The target is a DUF3764 domain-containing protein from an unclassified Synechococcus.

Target sequence, possibly a single domain of the protein: MLTHIVTFDLAVPYSQWLEGFDAHAAKRTEFGITTVFRGKAADADDKVCVILQAEPGVLERFMEASAEAMKDAGHKPETTQVKVYTA

Starting nanobody, numbered sequentially along the chain: QVQLVETGGGLVQTGGSLRLSCKASGRTSSILLMGWFRQAPGKERDFVAKIIRYGDDTTYADSVKGRFTISRDNASNMVYLLMNNLKPEDTAVYYCAARTWYRAGSGDDRDGLYWGQGTQVTVSS

The two are predicted to dock like this:
């Protein structure tokens, strides 16, 4: 089980990003991805953090299956940071 | 914002071996997986092999299974392709590729991958 802490900035309003993110909740569950947290910075509406847990390889397969939907997600890709932890 | 540089290409005889290397730099913490594609003259760019960044999952094209081995060294941000029992049909430019978290609006978003410049592998009869 890996815990992924992902942060990025938005090019769209947070509510628009959030609607898209939540619309994929069923697909994340189908892949075995647990969303531990999704939200924005306390003092900025355009800075997002998501915390996802999945077995090794699961998130990569989800990203491949979701590549077209992810193109329109509204994040600034150059701002993305990922940290991965195990228990 | 991820740069990929391939090395290790060259000329080799049928039945020989080569090891390709790919160094990733820049925002490498966003990399989810890395892999190799190849393009023979007059053909489309074809998948060869991929490996996830964290874990042991590897995938190979059927044409290379049992002959090619992909591996990685996360500490050095390296991915390798060991190519054994090479055949003339393996002759191609080999490209390293990386998938990261999504890239909105980027002009060179071919299948959502970052690409290296390629390294030539030529297998002689």
């Amino acid at each position: 089980m890996l815990t992924h802490i992902v942060t990025f900035d938005l090019a769209v309003p947070y509510s628009q990003w959030l609607e898209g993110f939540d619309a994929h909740a069923a697909k994340r569950t189908e892949f075995g991805i647990t969303t531990v947290f999704r939200g924005k910075a306390a003092d900025a509406d355009d800075k997002v953090c998501v915390i996802l847990q999945a077995e090794p390889g699961v998130l990569e397969r989800f990203m491949e299956a979701s590549a077209e939907a992810m193109k329109d997600a509204g994040h600034k890709p150059e701002t993305t940071q990922v940290k991965v932890y195990t228990a | 914002q991820v740069q990929l540089v391939e090395t290790g290409g060259g000329l080799v005889q049928t039945g020989g071996s080569l090891r390709l290397s790919c160094k990733a730099s820049g925002r490498t913490s966003s990399i989810l997986l890395m892999g190799w594609f190849r393009q023979a003259p007059g053909k489309e760019r074809d998948f060869v092999a991929k490996i996830i960044r964290y874990g042991d999952d590897t995938t190979y094209a059927d044409s290379v299974k049992g002959r090619f081995t992909i591996s990685r060294d996360n500490a050095s941000n390296m991915v390798y392709l060991l190519m054994n029992n090479l055949k003339p049909e393996d002759t191609a430019v080999y490209y390293c590729a990386a998938r990261t978290w999504y890239r909105a609006g980027s002009g060179d978003d071919r299948d959502g991958l970052y690409w290296g410049q390629g390294t030539q592998v030529t297998v002689s009869s």

All structures and binding outcomes described here were computed, and none was measured in a lab.

The first candidate made the replacement T100→A in the nanobody's CDR3. The starting design, its parent, had no reliable position on the target, so T100 had no known partners. Predicted affinity stayed about level. Trimming threonine to a methyl group left the binding mode unresolved, and the parent was kept.

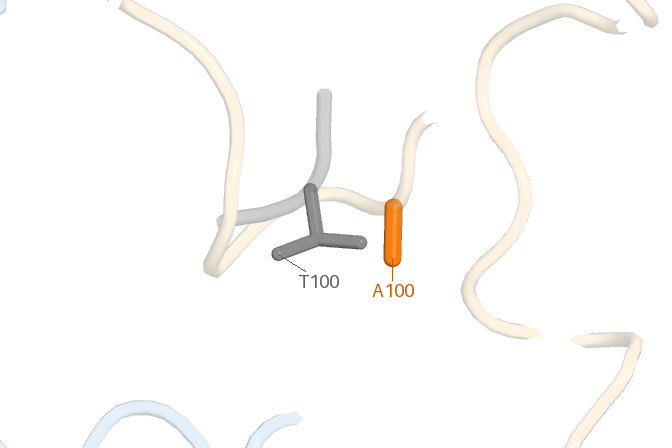
T100→A, with the old side chain in gray and the new one in orange; target residues, blue in these close-ups, are too distant to appear here. Each close-up shows one of several predicted models, with close polar atoms joined by dashes; the description keeps to bonds found in a majority of the models.

T100→D and R110→L came together, both at CDR3 positions with no assignable contacts. The pair made little difference to predicted affinity. Adding an acid and removing a base made the loop more negative without settling it on the target, and neither replacement was retained.

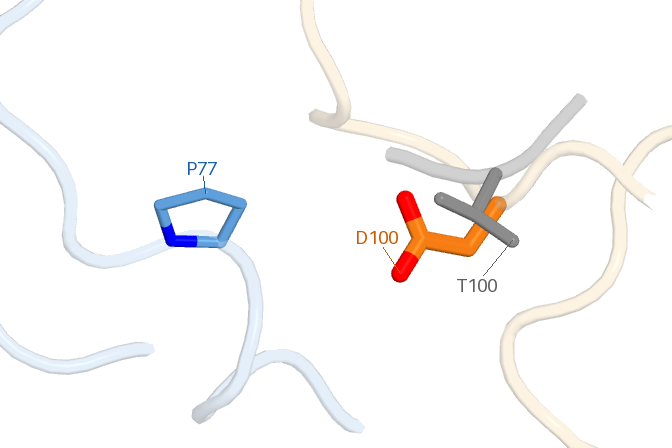
T100→D, shown with the target's P77.

W101→P exchanged a large CDR3 aromatic, whose partners were likewise unknown, for proline. This candidate was predicted to bind more weakly and was dropped. It had no dependable pose to inspect, but proline offers far less nonpolar surface and restricts the backbone, and either could have hurt.

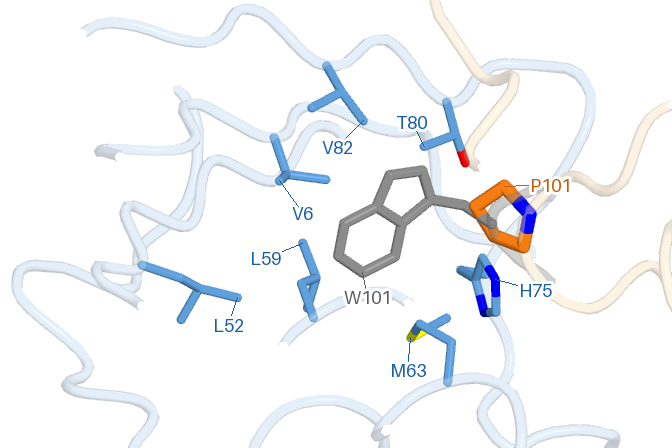
W101→P among the target's V6, L52, L59, M63, H75, T80 and V82.

D109→W put an aromatic ring farther along CDR3, in place of an aspartate with no established contacts. Predicted affinity held steady. The nanobody still found no convincing placement, so extra hydrophobic bulk here seemed to offer nothing, and D109 stayed.

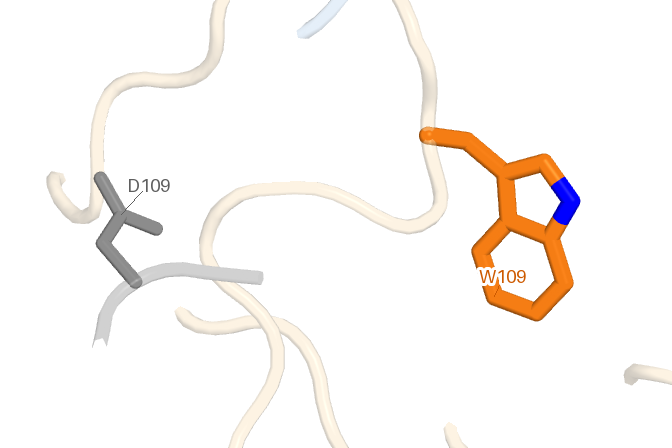
D109→W, with the old binder overlaid on the new pose and no target residue near enough to draw.

Y102→W enlarged another CDR3 residue that could not yet be placed against the target. The candidate was predicted to bind about as tightly as the parent. Its pose remained uncertain with the bigger ring, and the starting design carried on.

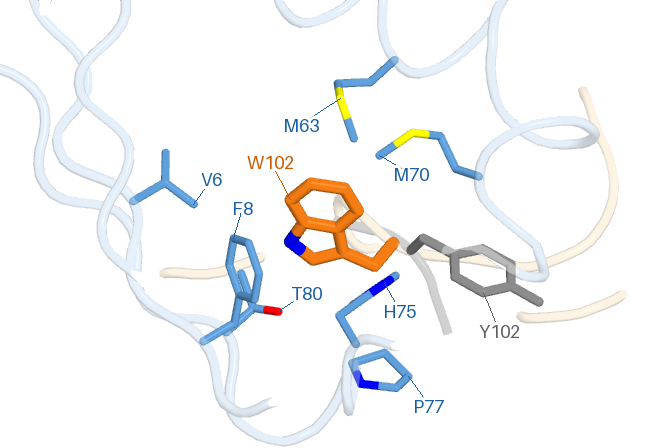
Y102→W with the target's V6, F8, M63, M70, H75, P77 and T80.

Y102→F removed only the hydroxyl from that same unplaced tyrosine. Predicted affinity rose, and this candidate became the parent. A credible complex now emerged, with F102 nestled against the target's F8, M63, M70, H75 and T80. This largely nonpolar pocket probably suits a plain phenyl ring: tyrosine would bring a hydroxyl that is costly to bury, while tryptophan may be too large.

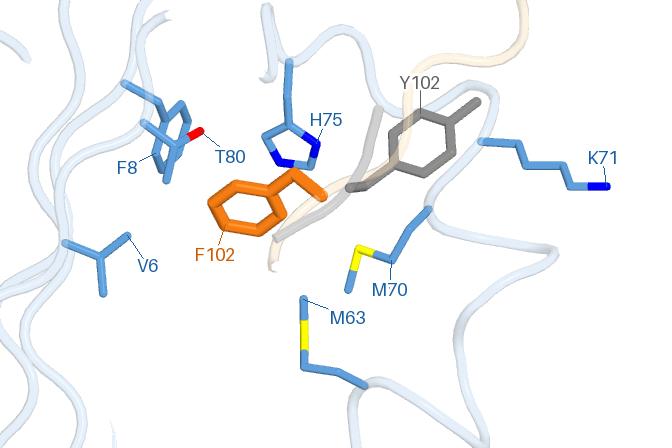
Y102→F with the target's V6, F8, M63, M70, K71, H75 and T80.

In CDR2, G55→F added a ring where glycine had only grazed the target's P56. Predicted affinity fell sharply, and the candidate was discarded. The model could no longer place the nanobody with confidence. There may be too little room for a large side chain where this loop approaches the target.

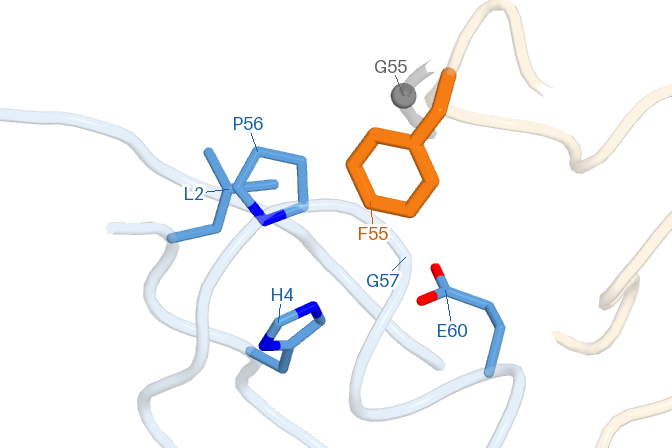
G55→F near the target's L2, H4, P56, G57 and E60.

S29→I altered a CDR1 serine that lay in light contact with the target's T80, Q81 and V82. The result was predicted to bind much more weakly, so serine stayed. The defined pose disappeared, suggesting that a branched hydrocarbon fits poorly against this target strand, where a small polar group could sit comfortably.

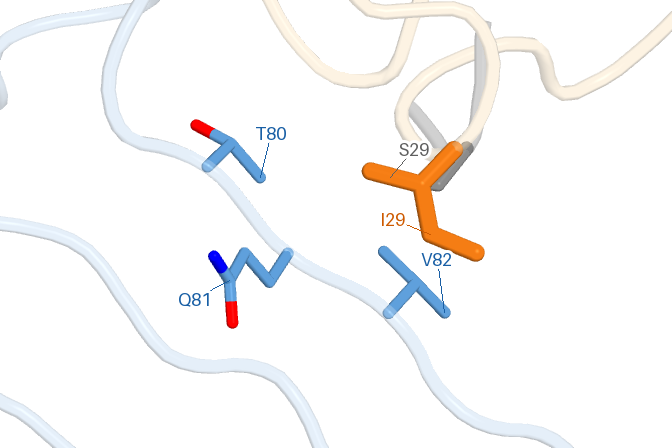
S29→I beside the target's T80, Q81 and V82.

The next candidate combined L33→A in CDR1 with Y54→W in CDR2. L33 had just brushed the target's E64. Y54 had rested on the target's L2 and V84, its backbone hydrogen-bonded to that of G57. Predicted affinity rose, and both replacements were carried forward.

A33 now lay against the target's E60, and W54 kept the V84 contact. Elsewhere, the nanobody's K50 formed a salt bridge with E60, its I52 met the target's P56, and its W101 reached the target's H4. A smaller residue at 33 may have let the surfaces settle together while tryptophan offered a broader nonpolar face, but their contributions could not be separated.

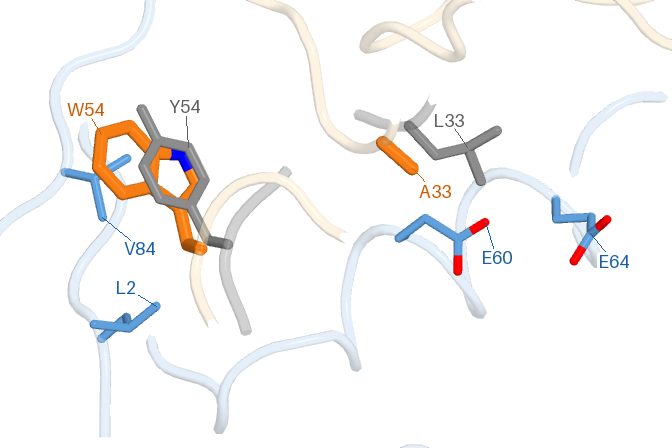
Y54→W and L33→A with the target's L2, E60, E64 and V84.

A33→L restored the earlier leucine, and F102→L accompanied it. In the parent, A33 touched the target's E60, while F102 sat among its V6, F8, M63, M70, H75, P77 and T80. A steep fall in predicted affinity followed, and the pair was rejected. No trustworthy pose remained. Leucine at 33 had been compatible with a pose before, which casts suspicion on the loss of the pocket-filling ring, though neither replacement was tested alone in this parent.

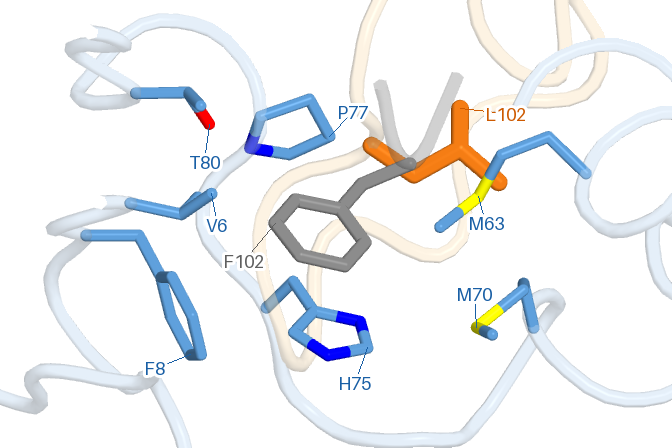
F102→L, overlaid on the parent's pose, with the target's V6, F8, M63, M70, H75, P77 and T80.

S29→I was then tried in the current parent, where the serine pressed against the target's V82 and hydrogen-bonded to its backbone. Once again predicted affinity fell a long way, and S29 was kept. The pose dissolved as before. Isoleucine has no hydroxyl to offer the target's backbone, and its bulk probably crowds the strand as well.

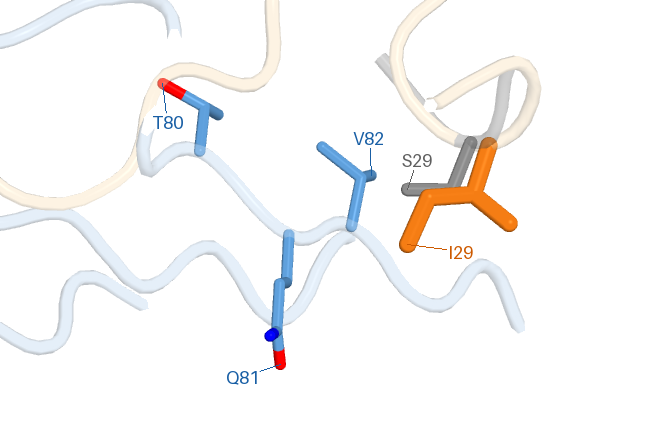
S29→I, overlaid on the parent's pose, beside the target's T80, Q81 and V82.

I52→L moved a methyl branch on a CDR2 side chain that had leaned on the target's P56 and G57. This candidate was predicted to bind more tightly and took over as parent.

The nanobody's new L52 lay against the target's G57 and E60. Its W54 gained contacts with the target's P56 and E60, plus a backbone hydrogen bond to G57. In exchange, the nanobody's A33 and K50 let go of E60, and its R99 left the target's E64. Leucine branches farther from the backbone than isoleucine, which may have let CDR2 seat more snugly at the start of the target's helix.

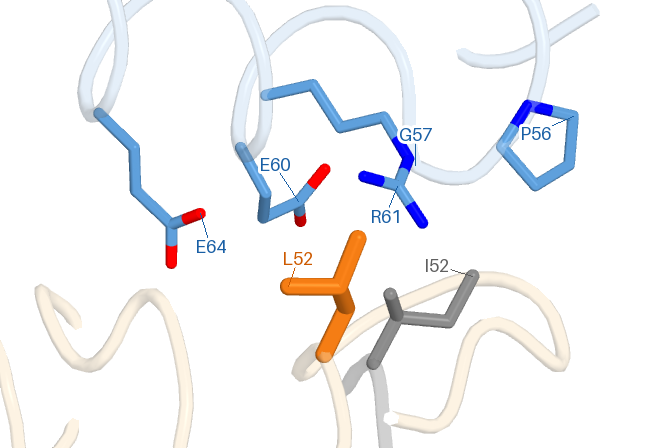
I52→L with the target's P56, G57, E60, R61 and E64.

G105→P stiffened CDR3 at a glycine that made only glancing contact with the target's E68. Predicted affinity dropped heavily, and the parent stood. P105 had no lasting partner. The nanobody's W101 lost the target's T80, while its R99 picked up E64. These shifts seem small for such a loss, so proline may have forced an unfavorable shape on the loop that carries W101 and F102.

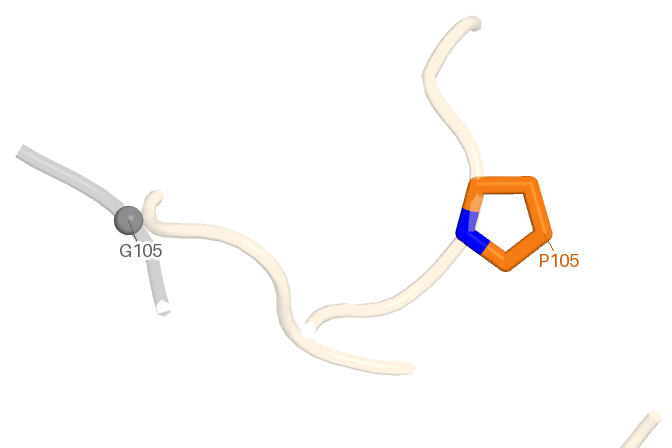
G105→P, with the old binder overlaid on the new pose and no target residue within drawing range.

W101→M put a flexible chain in place of a ring that spanned the target's V6, L59, M63, T80 and V82. The candidate was predicted to bind more weakly and was set aside. Methionine reached the same residues except L59. The nanobody's W54 also slipped off the target's P56, although its R99 gained E64. Together with the earlier proline result, this suggests that the hydrophobic patch needs the breadth of tryptophan to cover it.

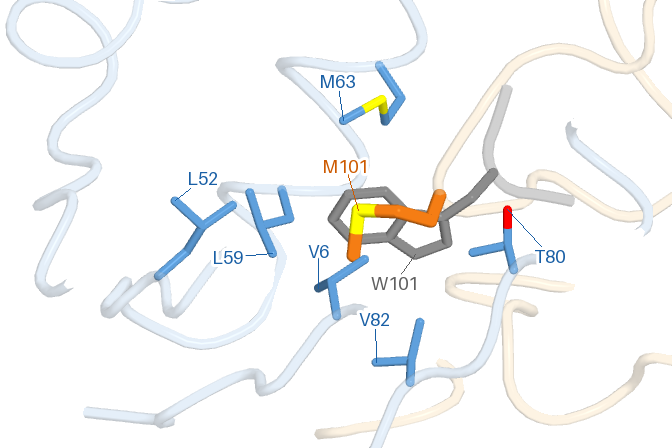
W101→M among the target's V6, L52, L59, M63, T80 and V82.

R103→K swapped one positive CDR3 residue for another, at a position that skimmed the target's P77. Predicted affinity was essentially unchanged, and arginine remained. Lysine made the same faint contact, as might be expected at the rim of an interface, where the exact shape of a side chain matters little.

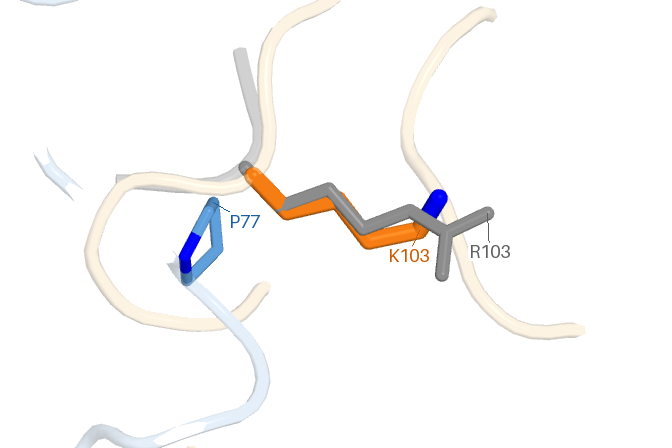
R103→K near the target's P77.

K50→R made the opposite swap in CDR2, where lysine formed a salt bridge with the target's E64. The model predicted similar affinity for both versions, so K50 was retained. Arginine preserved the bridge, suggesting that either long, positive side chain can serve this glutamate.

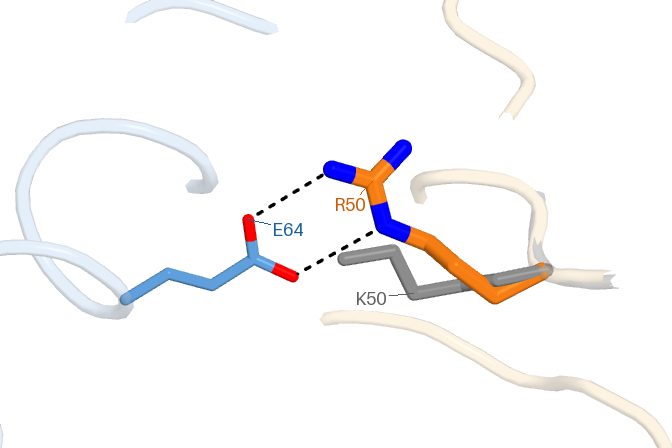
K50→R with the target's E64.

G55→S gave a small side chain to the CDR2 glycine, which in this parent lightly touched the target's P56 and G57. Predicted affinity scarcely moved, and glycine stayed. Serine made firmer contact with P56, but the neighboring W54 lost both its own P56 contact and its backbone hydrogen bond to G57. The gain and losses may have cancelled. Unlike phenylalanine earlier, serine was apparently small enough to fit.

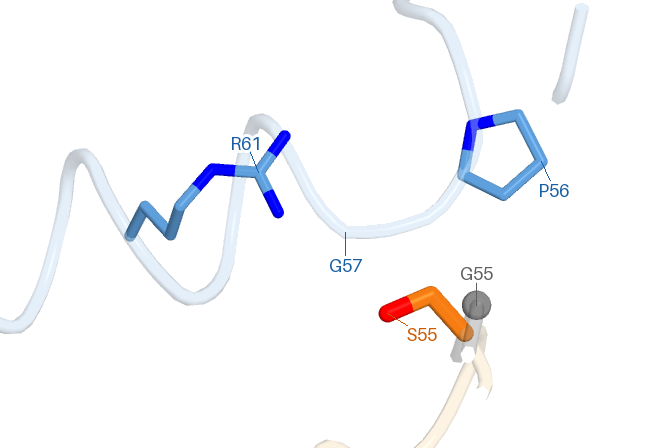
G55→S beside the target's P56, G57 and R61.

D56→S in CDR2 and D111→K in CDR3 replaced two aspartates, neither of which had a persistent partner on the target. This candidate was predicted to bind far more weakly and was not pursued. The new residues also stayed clear of the target. The nanobody's W54 lost the target's P56 and E60, while its A33 regained E60 and its K50 and R99 formed salt bridges with E60 and E64, respectively. These contacts do not readily explain so large a fall. One or both aspartates may help hold the loops in shape.

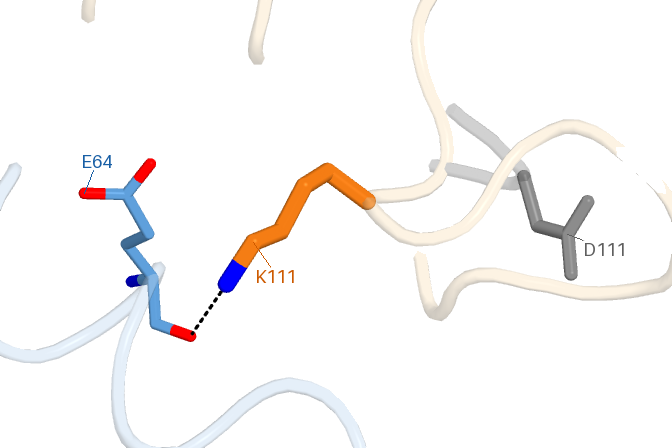
D111→K with the target's E64, the old binder overlaid on the new pose.

L32→I in CDR1 was paired with G105→N in CDR3. L32 had sat against the target's E60 and M63, and G105 had been at the fringe of its E68. Predicted affinity came out about even, and neither replacement was adopted. I32 kept the leucine's partners, while N105 had no stable contact. The nanobody's R99 gained the target's E64, and its W101 reached the target's L52. Asparagine can adopt some of glycine's unusual backbone angles, which might explain why it was tolerated here when proline was not.

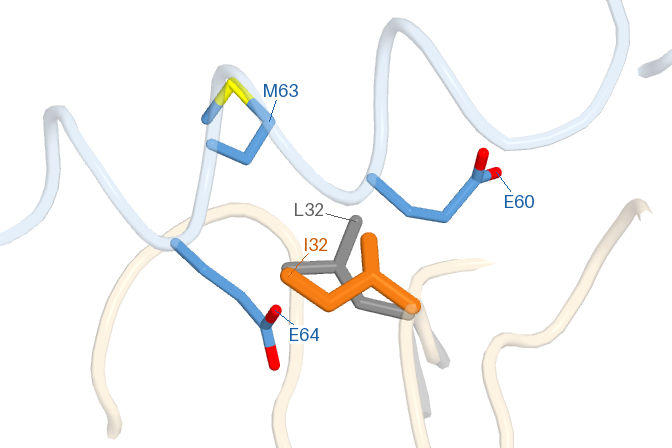
L32→I with the target's E60, M63 and E64.

The best design overall was the parent produced by I52→L, which also carried Y102→F, L33→A and Y54→W. It had a confidently modelled interface and was predicted to bind much more tightly than the starting nanobody.

Its sequence: QVQLVETGGGLVQTGGSLRLSCKASGRTSSILAMGWFRQAPGKERDFVAKILRWGDDTTYADSVKGRFTISRDNASNMVYLLMNNLKPEDTAVYYCAARTWFRAGSGDDRDGLYWGQGTQVTVSS

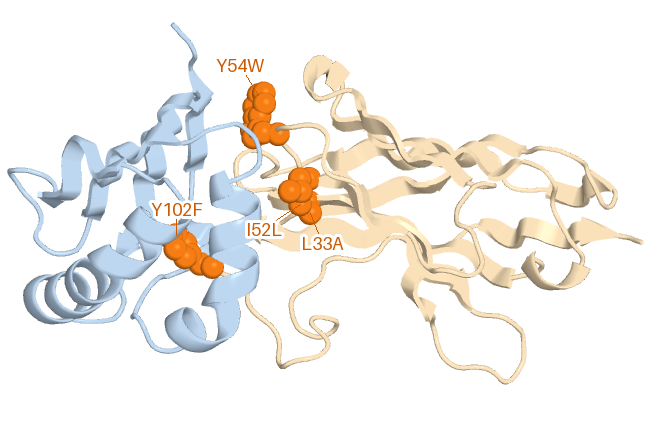
The whole final complex, with the target in pale blue, the binder in pale orange and the side chains that differ from the start as orange spheres.

Against this target, the predictions favor a pair of CDR3 aromatics on the nonpolar surface between strands and helices. Binder position 101 does best with a broad tryptophan covering the target's V6, L59, M63, T80 and V82. Position 102 prefers phenylalanine, over tyrosine or tryptophan, in the pocket lined by the target's F8, M63, M70, H75, P77 and T80.

In CDR1, the modelled interface uses a small hydrogen-bonding serine at 29 against the backbone of the target's V82, with the binder's S30 on the target's T80 and an aliphatic residue at 32 against E60 and M63. In CDR2, leucine is favored over isoleucine at 52, beside the target's G57 and E60. Tryptophan at 54 covers the target's L2, P56, E60 and V84 and bonds to G57 through its backbone, though its predicted benefit was seen only together with alanine at 33. Complementary charges complete the interface: lysine or arginine at 50 for the target's E64, and aspartate at 57 for its R61, a pairing that was never varied.

The predictions argue against bulky side chains at binder positions 29 and 55, proline at 101 or 105, shrinking the aromatic anchors, and replacing D56 and D111 together. They favor close shape matching over added contacts, since even a candidate that gained salt bridges was predicted to bind far more weakly.